The target is a DUF4426 domain-containing protein from Pseudomonadota.

Target sequence: MIAFFTAILFGLGASAAELAQQSSQAGGVTVRVKPADVSGKAATWSFQVVLDTHSGDLSDDLAAAAVIVDAGGKKYSAVGWEGDAPGGHHRKGVLRFKAPSPRPHSIELRIQRPGEAAPRAFRWQLK

Starting antibody Fv, numbered sequentially along its heavy (H:) and light (L:) chains: VH: QVQLVQSGSEVKKPGASVTVSCKASGYNVTFRSIHWVRQAPGQGLEWIGWIFLNLPLNNYGQKFEDRVSMTRETSISTAYMELRSLRSDDTAVYYCLTSWRDGGSLFVYWGQGTLVTVSS VL: DIQMTQSPSTLSASVGDRVTITCRASQTVSNYLAWYQQKPGKAPNILIYKASNLANGVPARFSGGGSGTEFTLTISGLQPDDFATYYCQQYFKNPRTFGQGTKVEIK

Backbone model:
Amino acid sequence: MIAFFTAILFGLGASAAELAQQSSQAGGVTVRVKPADVSGKAATWSFQVVLDTHSGDLSDDLAAAAVIVDAGGKKYSAVGWEGDAPGGHHRKGVLRFKAPSPRPHSIELRIQRPGEAAPRAFRWQLK
Amino acid sequence: QVQLVQSGSEVKKPGASVTVSCKASGYNVTFRSIHWVRQAPGQGLEWIGWIFLNLPLNNYGQKFEDRVSMTRETSISTAYMELRSLRSDDTAVYYCLTSWRDGGSLFVYWGQGTLVTVSS
Amino acid sequence: DIQMTQSPSTLSASVGDRVTITCRASQTVSNYLAWYQQKPGKAPNILIYKASNLANGVPARFSGGGSGTEFTLTISGLQPDDFATYYCQQYFKNPRTFGQGTKVEIK
Repeated sequence: MIAFFTAILFGLGASAAELAQQSSQAGGVTVRVKPADVSGKAATWSFQVVLDTHSGDLSDDLAAAAVIVDAGGKKYSAVGWEGDAPGGHHRKGVLRFKAPSPRPHSIELRIQRPGEAAPRAFRWQLK
Repeated sequence: QVQLVQSGSEVKKPGASVTVSCKASGYNVTFRSIHWVRQAPGQGLEWIGWIFLNLPLNNYGQKFEDRVSMTRETSISTAYMELRSLRSDDTAVYYCLTSWRDGGSLFVYWGQGTLVTVSS
Repeated sequence: DIQMTQSPSTLSASVGDRVTITCRASQTVSNYLAWYQQKPGKAPNILIYKASNLANGVPARFSGGGSGTEFTLTISGLQPDDFATYYCQQYFKNPRTFGQGTKVEIK
């Protein structure tokens, strides 16, 4: 298991942590997310996503499970998932969203996993 | 206009390798995948794997993991699929394809196909 | 691997007919099921994704149904352009697998 450790510890500037990979580990399932393209000129925003578990199948419909929420609470549904089909112990791919407009200064990606009470949340500051 | 243009047909001996290329044009290839499927003569289709053109992400079907390599040449928007240790039952038309959603509709585009013939 | 079984293997029909092709999965694929049309010498074209959604540019006479392990493709009012081979494909679990195909022929 690769634990993503936030770069905000000791001596690192906010810029290194702004688009860093984030990790959520709960219920035996690790979800890692890294923004792949959230630039101001992109019409489509993309996030790399990796899910890992030691048991069971990763059955998520990731495009249906994912939303971006901006600081004002406006929600943006995913437009697609490109990558591994559901099932298995490891899934990797890219979640895609229509770029939020206007461009927000921060975002939260939420992924609602089947059977979990609350969504997994991943937050970044943007420029 | 979206196009996937594949390399020409190949004739190979058992034990050799083949590489099929797939050049994408007419759309933004950034963070989109290319899938590879094959179709043996008179048979159905078989999925091989996928690769992104602009990210180091790929996955192979378990049947092919030990024999397939997918690579990319990002500057010319080209994906490559190499199949090693060829056998006669690898004779097939190999297709690349891409898909994406826009405006709530799904678009799927296929290359023209590449016949690979494996004969002794 | 998830086995996909289509029926019938061949179907003879006339222009204007309503035809239905069935696809069965050996285990659940939820709604991660696509339908493709293929004409001789050509690459397949997507018709239906996610069991029931029409792909871009696909005529409304095509429809998909089902979930879990049993799915249908229906063509209402068969046209001359629809004589082709049709494949279902699951993309729920790797490896993604296809049915063996259904050839729709002129009666």

Every structure and every change in binding described here comes from a computer model, and none has been measured.

What happens when L:Y91L replaces an aromatic ring in CDR-L3 with a smaller aliphatic side chain? Predicted affinity stays about the same. L:Tyr91 only grazes Ala85 and Pro86 in a target loop, and leucine does likewise, so the ring seems to contribute little. The starting design remains the incumbent, the best so far.

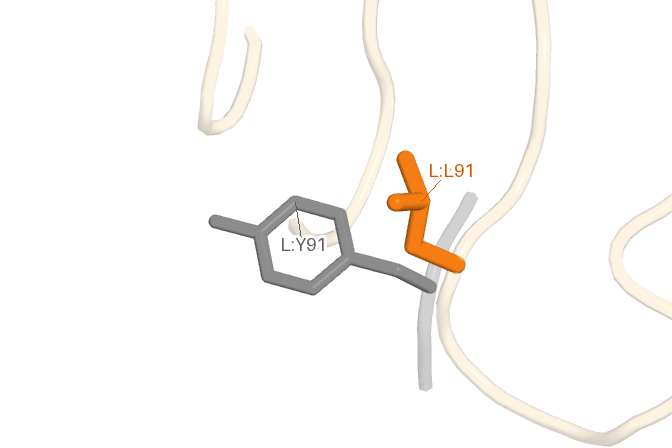
Close-up of L:Y91L, with the old side chain gray and the new one orange; target residues, blue in these close-ups, are too distant to be drawn here. In every panel, a dashed line is a polar contact in that particular model; the text follows the consensus of the predictions, so the two can differ.

How does a design with H:F52M, L:Y32N and L:K50R compare? The modelled interaction is about as strong as before. In CDR-H2, methionine rests against the target's strand residues Glu82 and Val94, as phenylalanine did. L:Tyr32 had hydrogen-bonded to target Asp61 and leaned on Pro86, while L:Lys50 formed a salt bridge with Asp61, and neither replacement keeps a stable contact. Those links may be dispensable, unless the methionine offsets their loss. The incumbent stays.

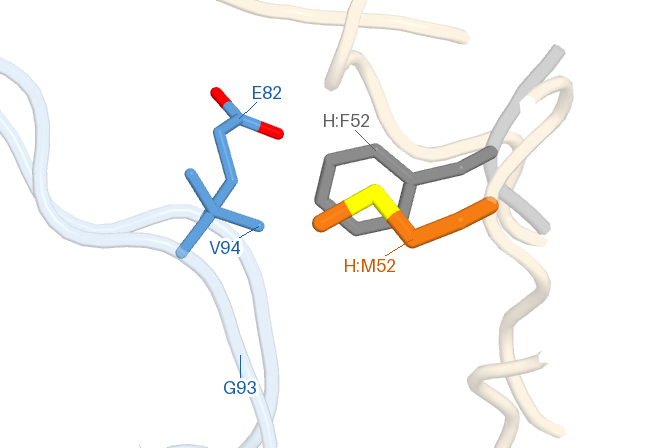
Close-up of H:F52M with target Glu82, Gly93 and Val94.

What do H:F31E, H:F52W and L:K93Y do together? Predicted affinity falls sharply, and the edits are dropped. In the incumbent, H:Phe31 of CDR-H1 lies against target Ala36, Asp37 and Ser46, H:Phe52 covers Glu82 and Val94, and L:Lys93 of CDR-L3 pairs with Asp57. The model cannot place the edited antibody reliably, so there are no new contacts to compare. Crowding by tryptophan is one possibility, but no edit can be singled out.

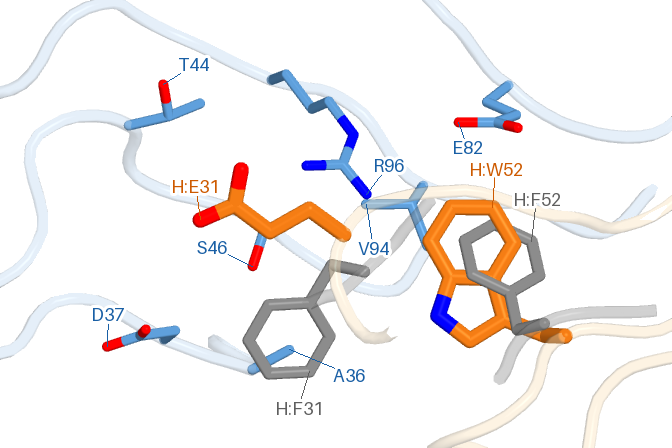
Close-up of H:F31E and H:F52W with target residues including Ala36, Asp37, Ser46, Glu82 and Val94.

What about L:Y91E, which puts a negative charge in CDR-L3? Predicted affinity rises, and this design becomes the incumbent. Glutamate merely brushes target Ala85 and Pro86, like tyrosine and leucine before it, and elsewhere H:Ser33 loses a hydrogen bond to target Glu82. The gain belongs to this one edit, yet the contacts do not explain it.

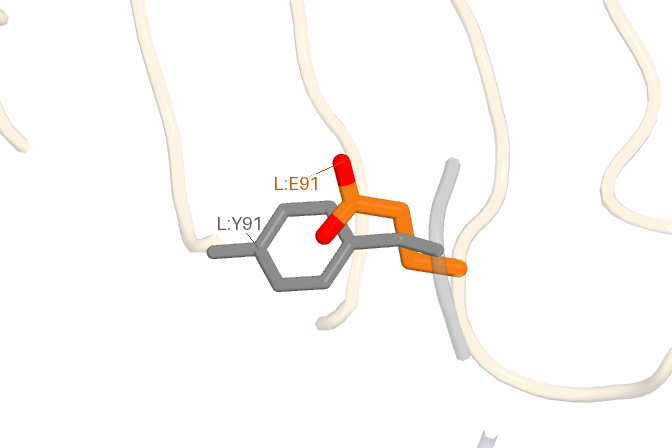
Close-up of L:Y91E, with no target residue near enough to be drawn.

How does the antibody respond to H:L57V, H:N59F and L:Y32S? By the model, it is far less likely to bind, so the incumbent stands. Before the edits, H:Leu57 of CDR-H2 touches target Gln48, H:Asn59 hydrogen-bonds to Asp84 and lies against Lys92, and L:Tyr32 of CDR-L1 rests on Pro86. Afterwards, no dependable arrangement emerges. Phenylalanine cannot offer asparagine's side-chain hydrogen bond, which may matter, although the two shortened side chains could share the blame.

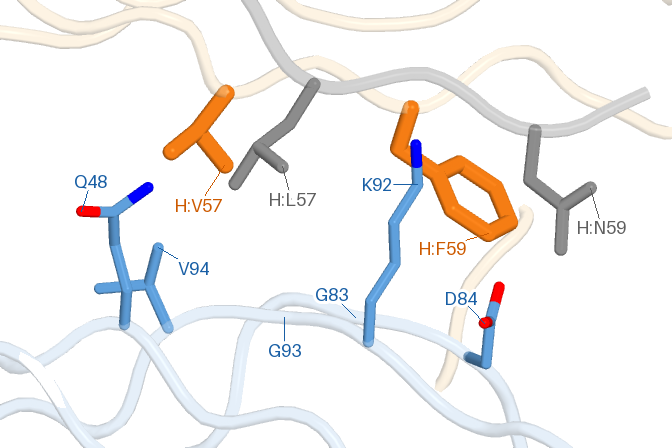
Close-up of H:L57V and H:N59F with target residues including Gln48, Asp84 and Lys92.

Does it matter if L:K93R exchanges one positive side chain for another? Predicted affinity is essentially unchanged. Arginine preserves lysine's salt bridge with Asp57, in a target loop, and gives up its packing against Gly87. Either basic residue appears to serve that acid about equally well, and the edit is not kept.

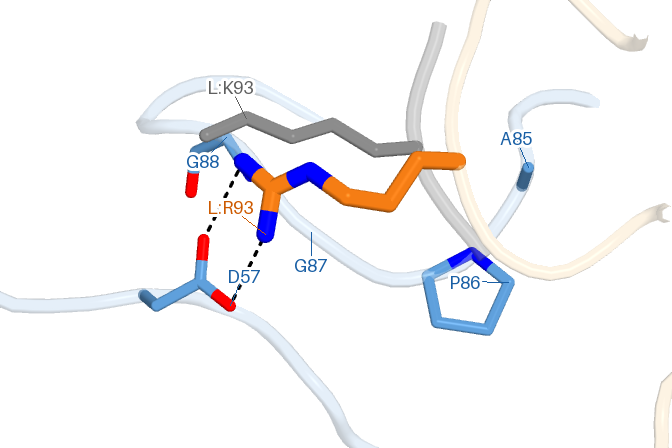
Close-up of L:K93R with target Asp57 and Ala85 through Gly88.

What if L:K93R comes with H:F31D, H:N54R and H:N58D? The modelled interaction gets stronger, and all four edits pass into the new incumbent. H:Asp31 gives up the ring's packing on target Ala36, Asp37 and Ser46 but retains a backbone hydrogen bond to target Arg96. In CDR-H2, H:Asp58 keeps the backbone bond to target Lys92, and H:Arg54, like the asparagine it replaces, has no steady partner. L:Arg93 again pairs with target Asp57. Elsewhere, H:Ser33 regains its bond to target Glu82, while H:Leu55 leaves Gln48.

Since L:K93R made no difference alone, the heavy-chain edits probably account for the gain. The new aspartates may suit the nearby target Arg96 and Lys92, though neither forms a salt bridge here.

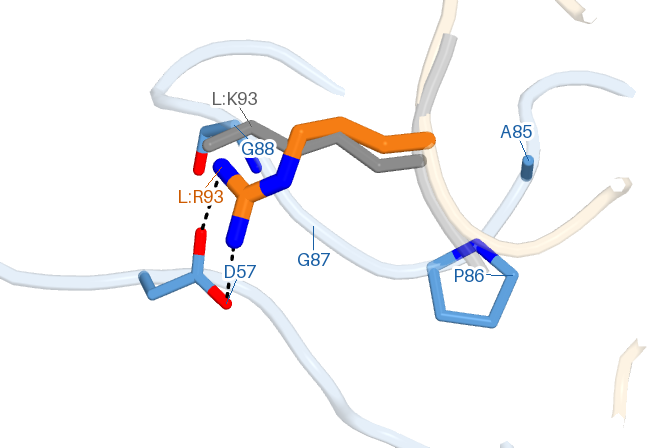
Close-up of L:K93R with target Asp57 and the loop from Ala85 to Gly88.

Where do H:F52W, H:P56V and H:L57M, all in CDR-H2, lead? Predicted affinity is much lower, and none is carried forward. Tryptophan still covers target Glu82 and Val94, valine skims Gln48 as proline did, and methionine adds Lys92 to leucine's contacts with Gln48 and Gly93. H:Asp31 even gains a salt bridge to target Arg96, although H:Asn59 stops packing on Lys92. These contacts do not account for so large a drop. Both designs containing H:Trp52 fare very poorly, which casts suspicion on its bulk, but removing proline could also unsettle the loop.

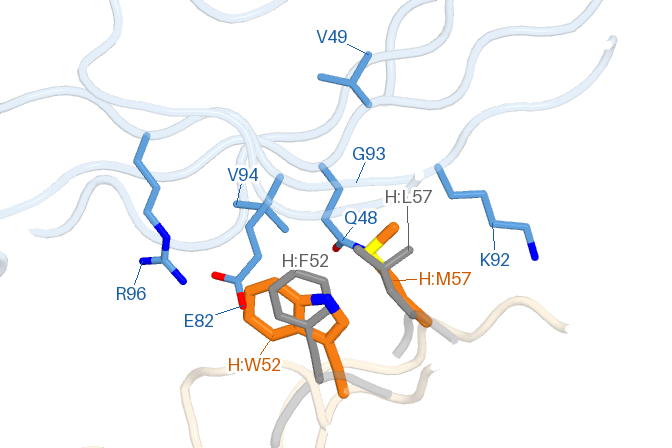
Close-up of H:L57M and H:F52W with target residues including Gln48, Glu82, Lys92, Gly93 and Val94.

What comes of combining H:N28G, H:S33A and L:S30R? The antibody is more likely to bind, by the model, and becomes the incumbent. In CDR-H1, position 28 has no lasting target contact before or after, and alanine only grazes target Glu82, where serine made side-chain and backbone hydrogen bonds. In CDR-L1, the much longer L:Arg30 reaches the backbone of target Ser59, whereas serine had no partner. H:Leu55 also returns to target Gln48, and L:Phe92 settles against Pro86. These additions may outweigh the lost bonds, but the credit cannot be divided.

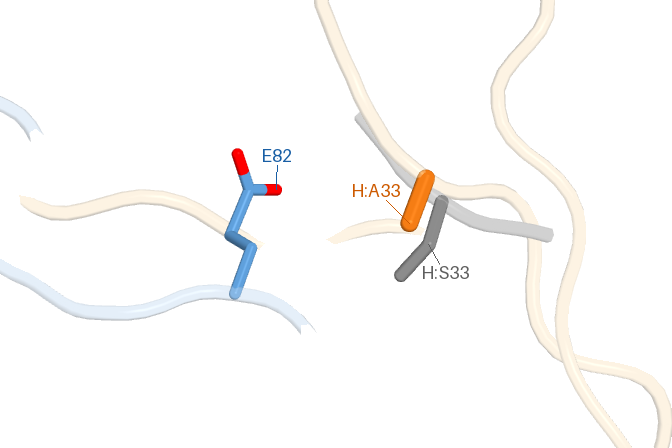
Close-up of H:S33A with target Glu82.

What is the effect of three isoleucines in CDR-H2, from H:F52I, H:L53I and H:L55I? Predicted affinity is higher, and the incumbent takes on all three. H:Ile52 keeps target Val94 but releases Glu82, H:Ile55 adds Val94 to leucine's contacts with Ala36 and Gln48, and position 53 still has no steady contact. Around them, H:Arg32 packs against target Glu82, H:Ala33 bonds to it through the backbone, and H:Arg54 finds a salt bridge with Asp37, while H:Asp31 loses its bond to target Arg96. Compact, branched side chains plausibly fit the nonpolar patch on these strands and let their neighbours settle.

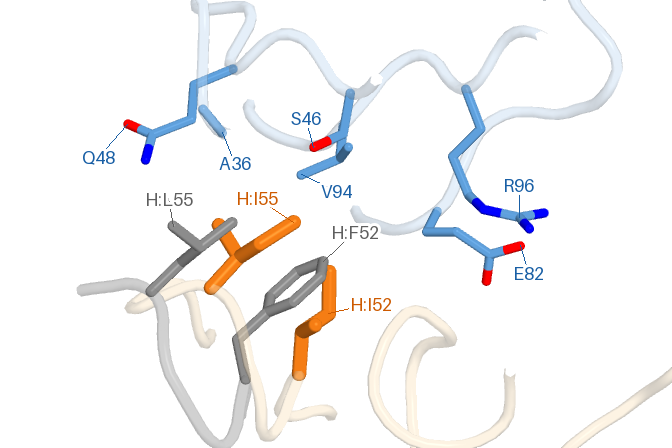
Close-up of H:L55I and H:F52I with target residues including Ala36, Gln48, Glu82 and Val94.

How does the design fare with H:L57I, L:F92A and L:R93Y? Predicted affinity rises, making this the incumbent. H:Ile57 shifts from target Gln48 to Lys92 and Val94 while keeping Gly93. In CDR-L3, alanine trades phenylalanine's packing on target Pro86 for a backbone-to-backbone hydrogen bond with Gly87. L:Tyr93 replaces the salt bridge to target Asp57 with a hydrogen bond and lies against Asp57, Gly87 and Gly88. L:Arg30 switches from target Ser59 to the backbone of Pro86, H:Trp50 gains Gly93, and H:Ile55 gains Ser46.

Glycines leave the backbone exposed, so a small residue beside a flat ring may allow a closer fit to this loop. Tyrosine at L:93 also appeared in an earlier design with much lower predicted affinity, a reminder that an edit can be masked by its companions.

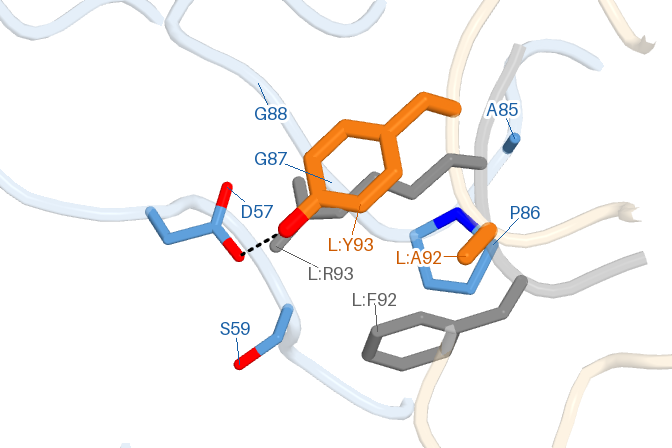
Close-up of L:R93Y and L:F92A with target residues including Asp57, Pro86, Gly87 and Gly88.

What follows from H:R54S, H:I57Q, L:R30K and L:R96N? The modelled interaction gets much weaker, and the incumbent is retained. H:Arg54 had paired with target Asp37 and bonded to the Thr44 backbone, whereas serine bonds to target Arg96. H:Gln57 touches target Gln48 and Val94 and bonds to the Gly93 backbone, but leaves Lys92. L:Lys30 exchanges the target's Pro86 backbone for a salt bridge with Asp57. In CDR-L3, L:Arg96 had bonded to the backbone of target Gly83 and rested on Ala85, and asparagine holds neither. H:Asp31 gains a salt bridge to target Arg96, but the new links apparently cannot replace what the three arginines and the isoleucine provided.

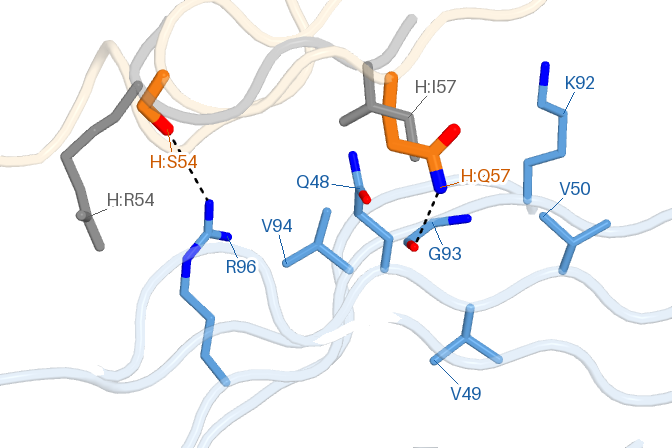
Close-up of H:I57Q and H:R54S with target residues including Gln48, Lys92, Gly93, Val94 and Arg96.

What does H:N59W do on its own? Predicted affinity falls, so asparagine stays. Tryptophan packs against target Lys92 but forfeits the hydrogen bond to Asp84. With only one edit involved, this is good evidence that the position prefers a small polar partner for that acid over a large ring.

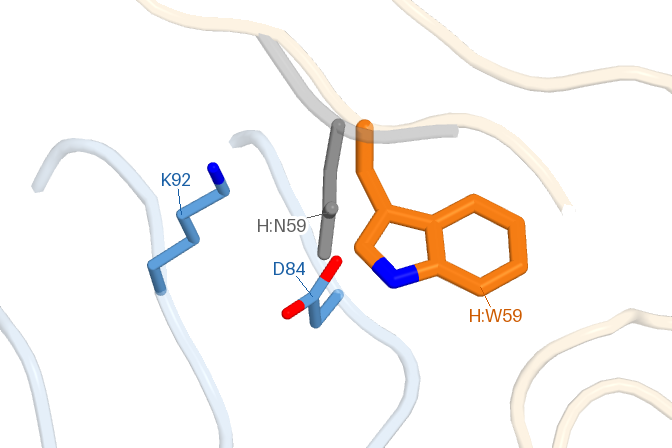
Close-up of H:N59W with target Asp84 and Lys92.

How do H:A33V, H:N59D and L:R30K compare with the incumbent? By the model, this design is less likely to bind, and it is set aside. H:Val33 keeps the backbone bond to target Glu82 and adds packing there. H:Asp59 touches target Asp84 and Lys92, but puts a negative charge beside Asp84 where asparagine made a hydrogen bond. L:Lys30 loses the target's Pro86 backbone and just skims Ser59. Either loss could contribute, and the need for a hydrogen-bond donor suited to Asp84 would fit all three replacements tried at H:59.

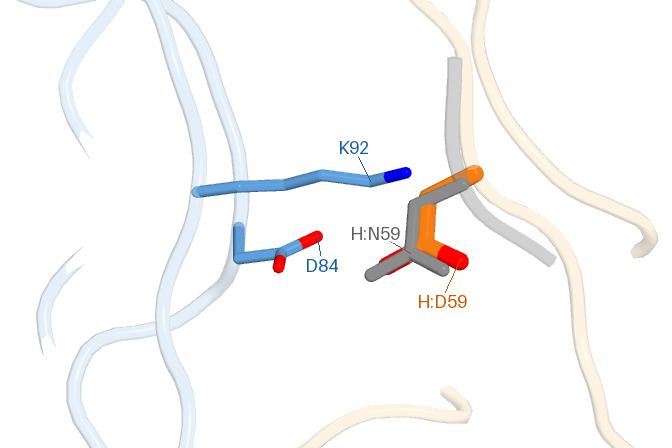
Close-up of H:N59D with target Asp84 and Lys92.

The best design overall is the incumbent formed by adding H:L57I, L:F92A and L:R93Y. Its predicted affinity is far higher than that of the start, and the model is confident of its interface.

Final sequence: VH: QVQLVQSGSEVKKPGASVTVSCKASGYGVTDRAIHWVRQAPGQGLEWIGWIIIRIPIDNYGQKFEDRVSMTRETSISTAYMELRSLRSDDTAVYYCLTSWRDGGSLFVYWGQGTLVTVSS VL: DIQMTQSPSTLSASVGDRVTITCRASQTVRNYLAWYQQKPGKAPNILIYKASNLANGVPARFSGGGSGTEFTLTISGLQPDDFATYYCQQEAYNPRTFGQGTKVEIK

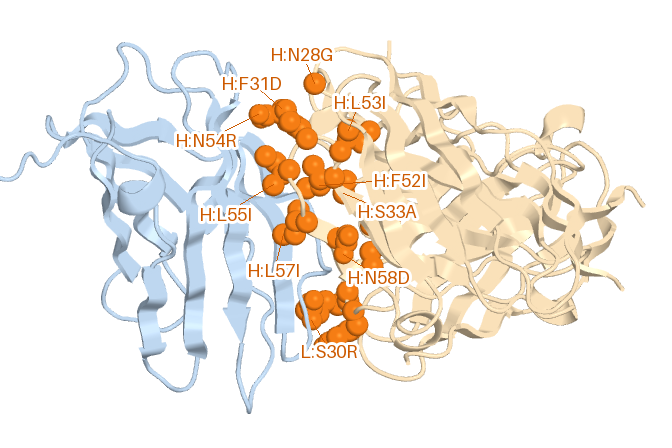
The whole final complex, with the target pale blue, the binder pale orange and side chains that differ from the start as orange spheres.

What, then, does this target want from a binder? On its strands, the predictions favor compact hydrophobic side chains, with isoleucines at H:52, H:55 and H:57 covering target Ala36, Gln48, Gly93 and Val94. Around these, H:Arg54 pairs with target Asp37, and the backbones of H:Ala33 and H:Asp58 hold Glu82 and Lys92.

Along the target loop from Gly83 to Gly88, they favor hydrogen bonds and close packing. H:Trp50, H:Asn59 and L:Asn94 bond to Asp84, L:Arg30 and L:Arg96 reach the loop's backbone, and L:Tyr32 rests on Pro86. A small L:Ala92 meets Gly87, and L:Tyr93 spans that end of the loop and target Asp57. Glutamate at L:91 is also favored, for reasons the contacts leave open.

The predictions argue against a ring or an acid at H:59, tryptophan at H:52, and replacing the arginines at H:54, L:30 and L:96. Of these, only H:N59W was tested alone, so the other cautions are less certain.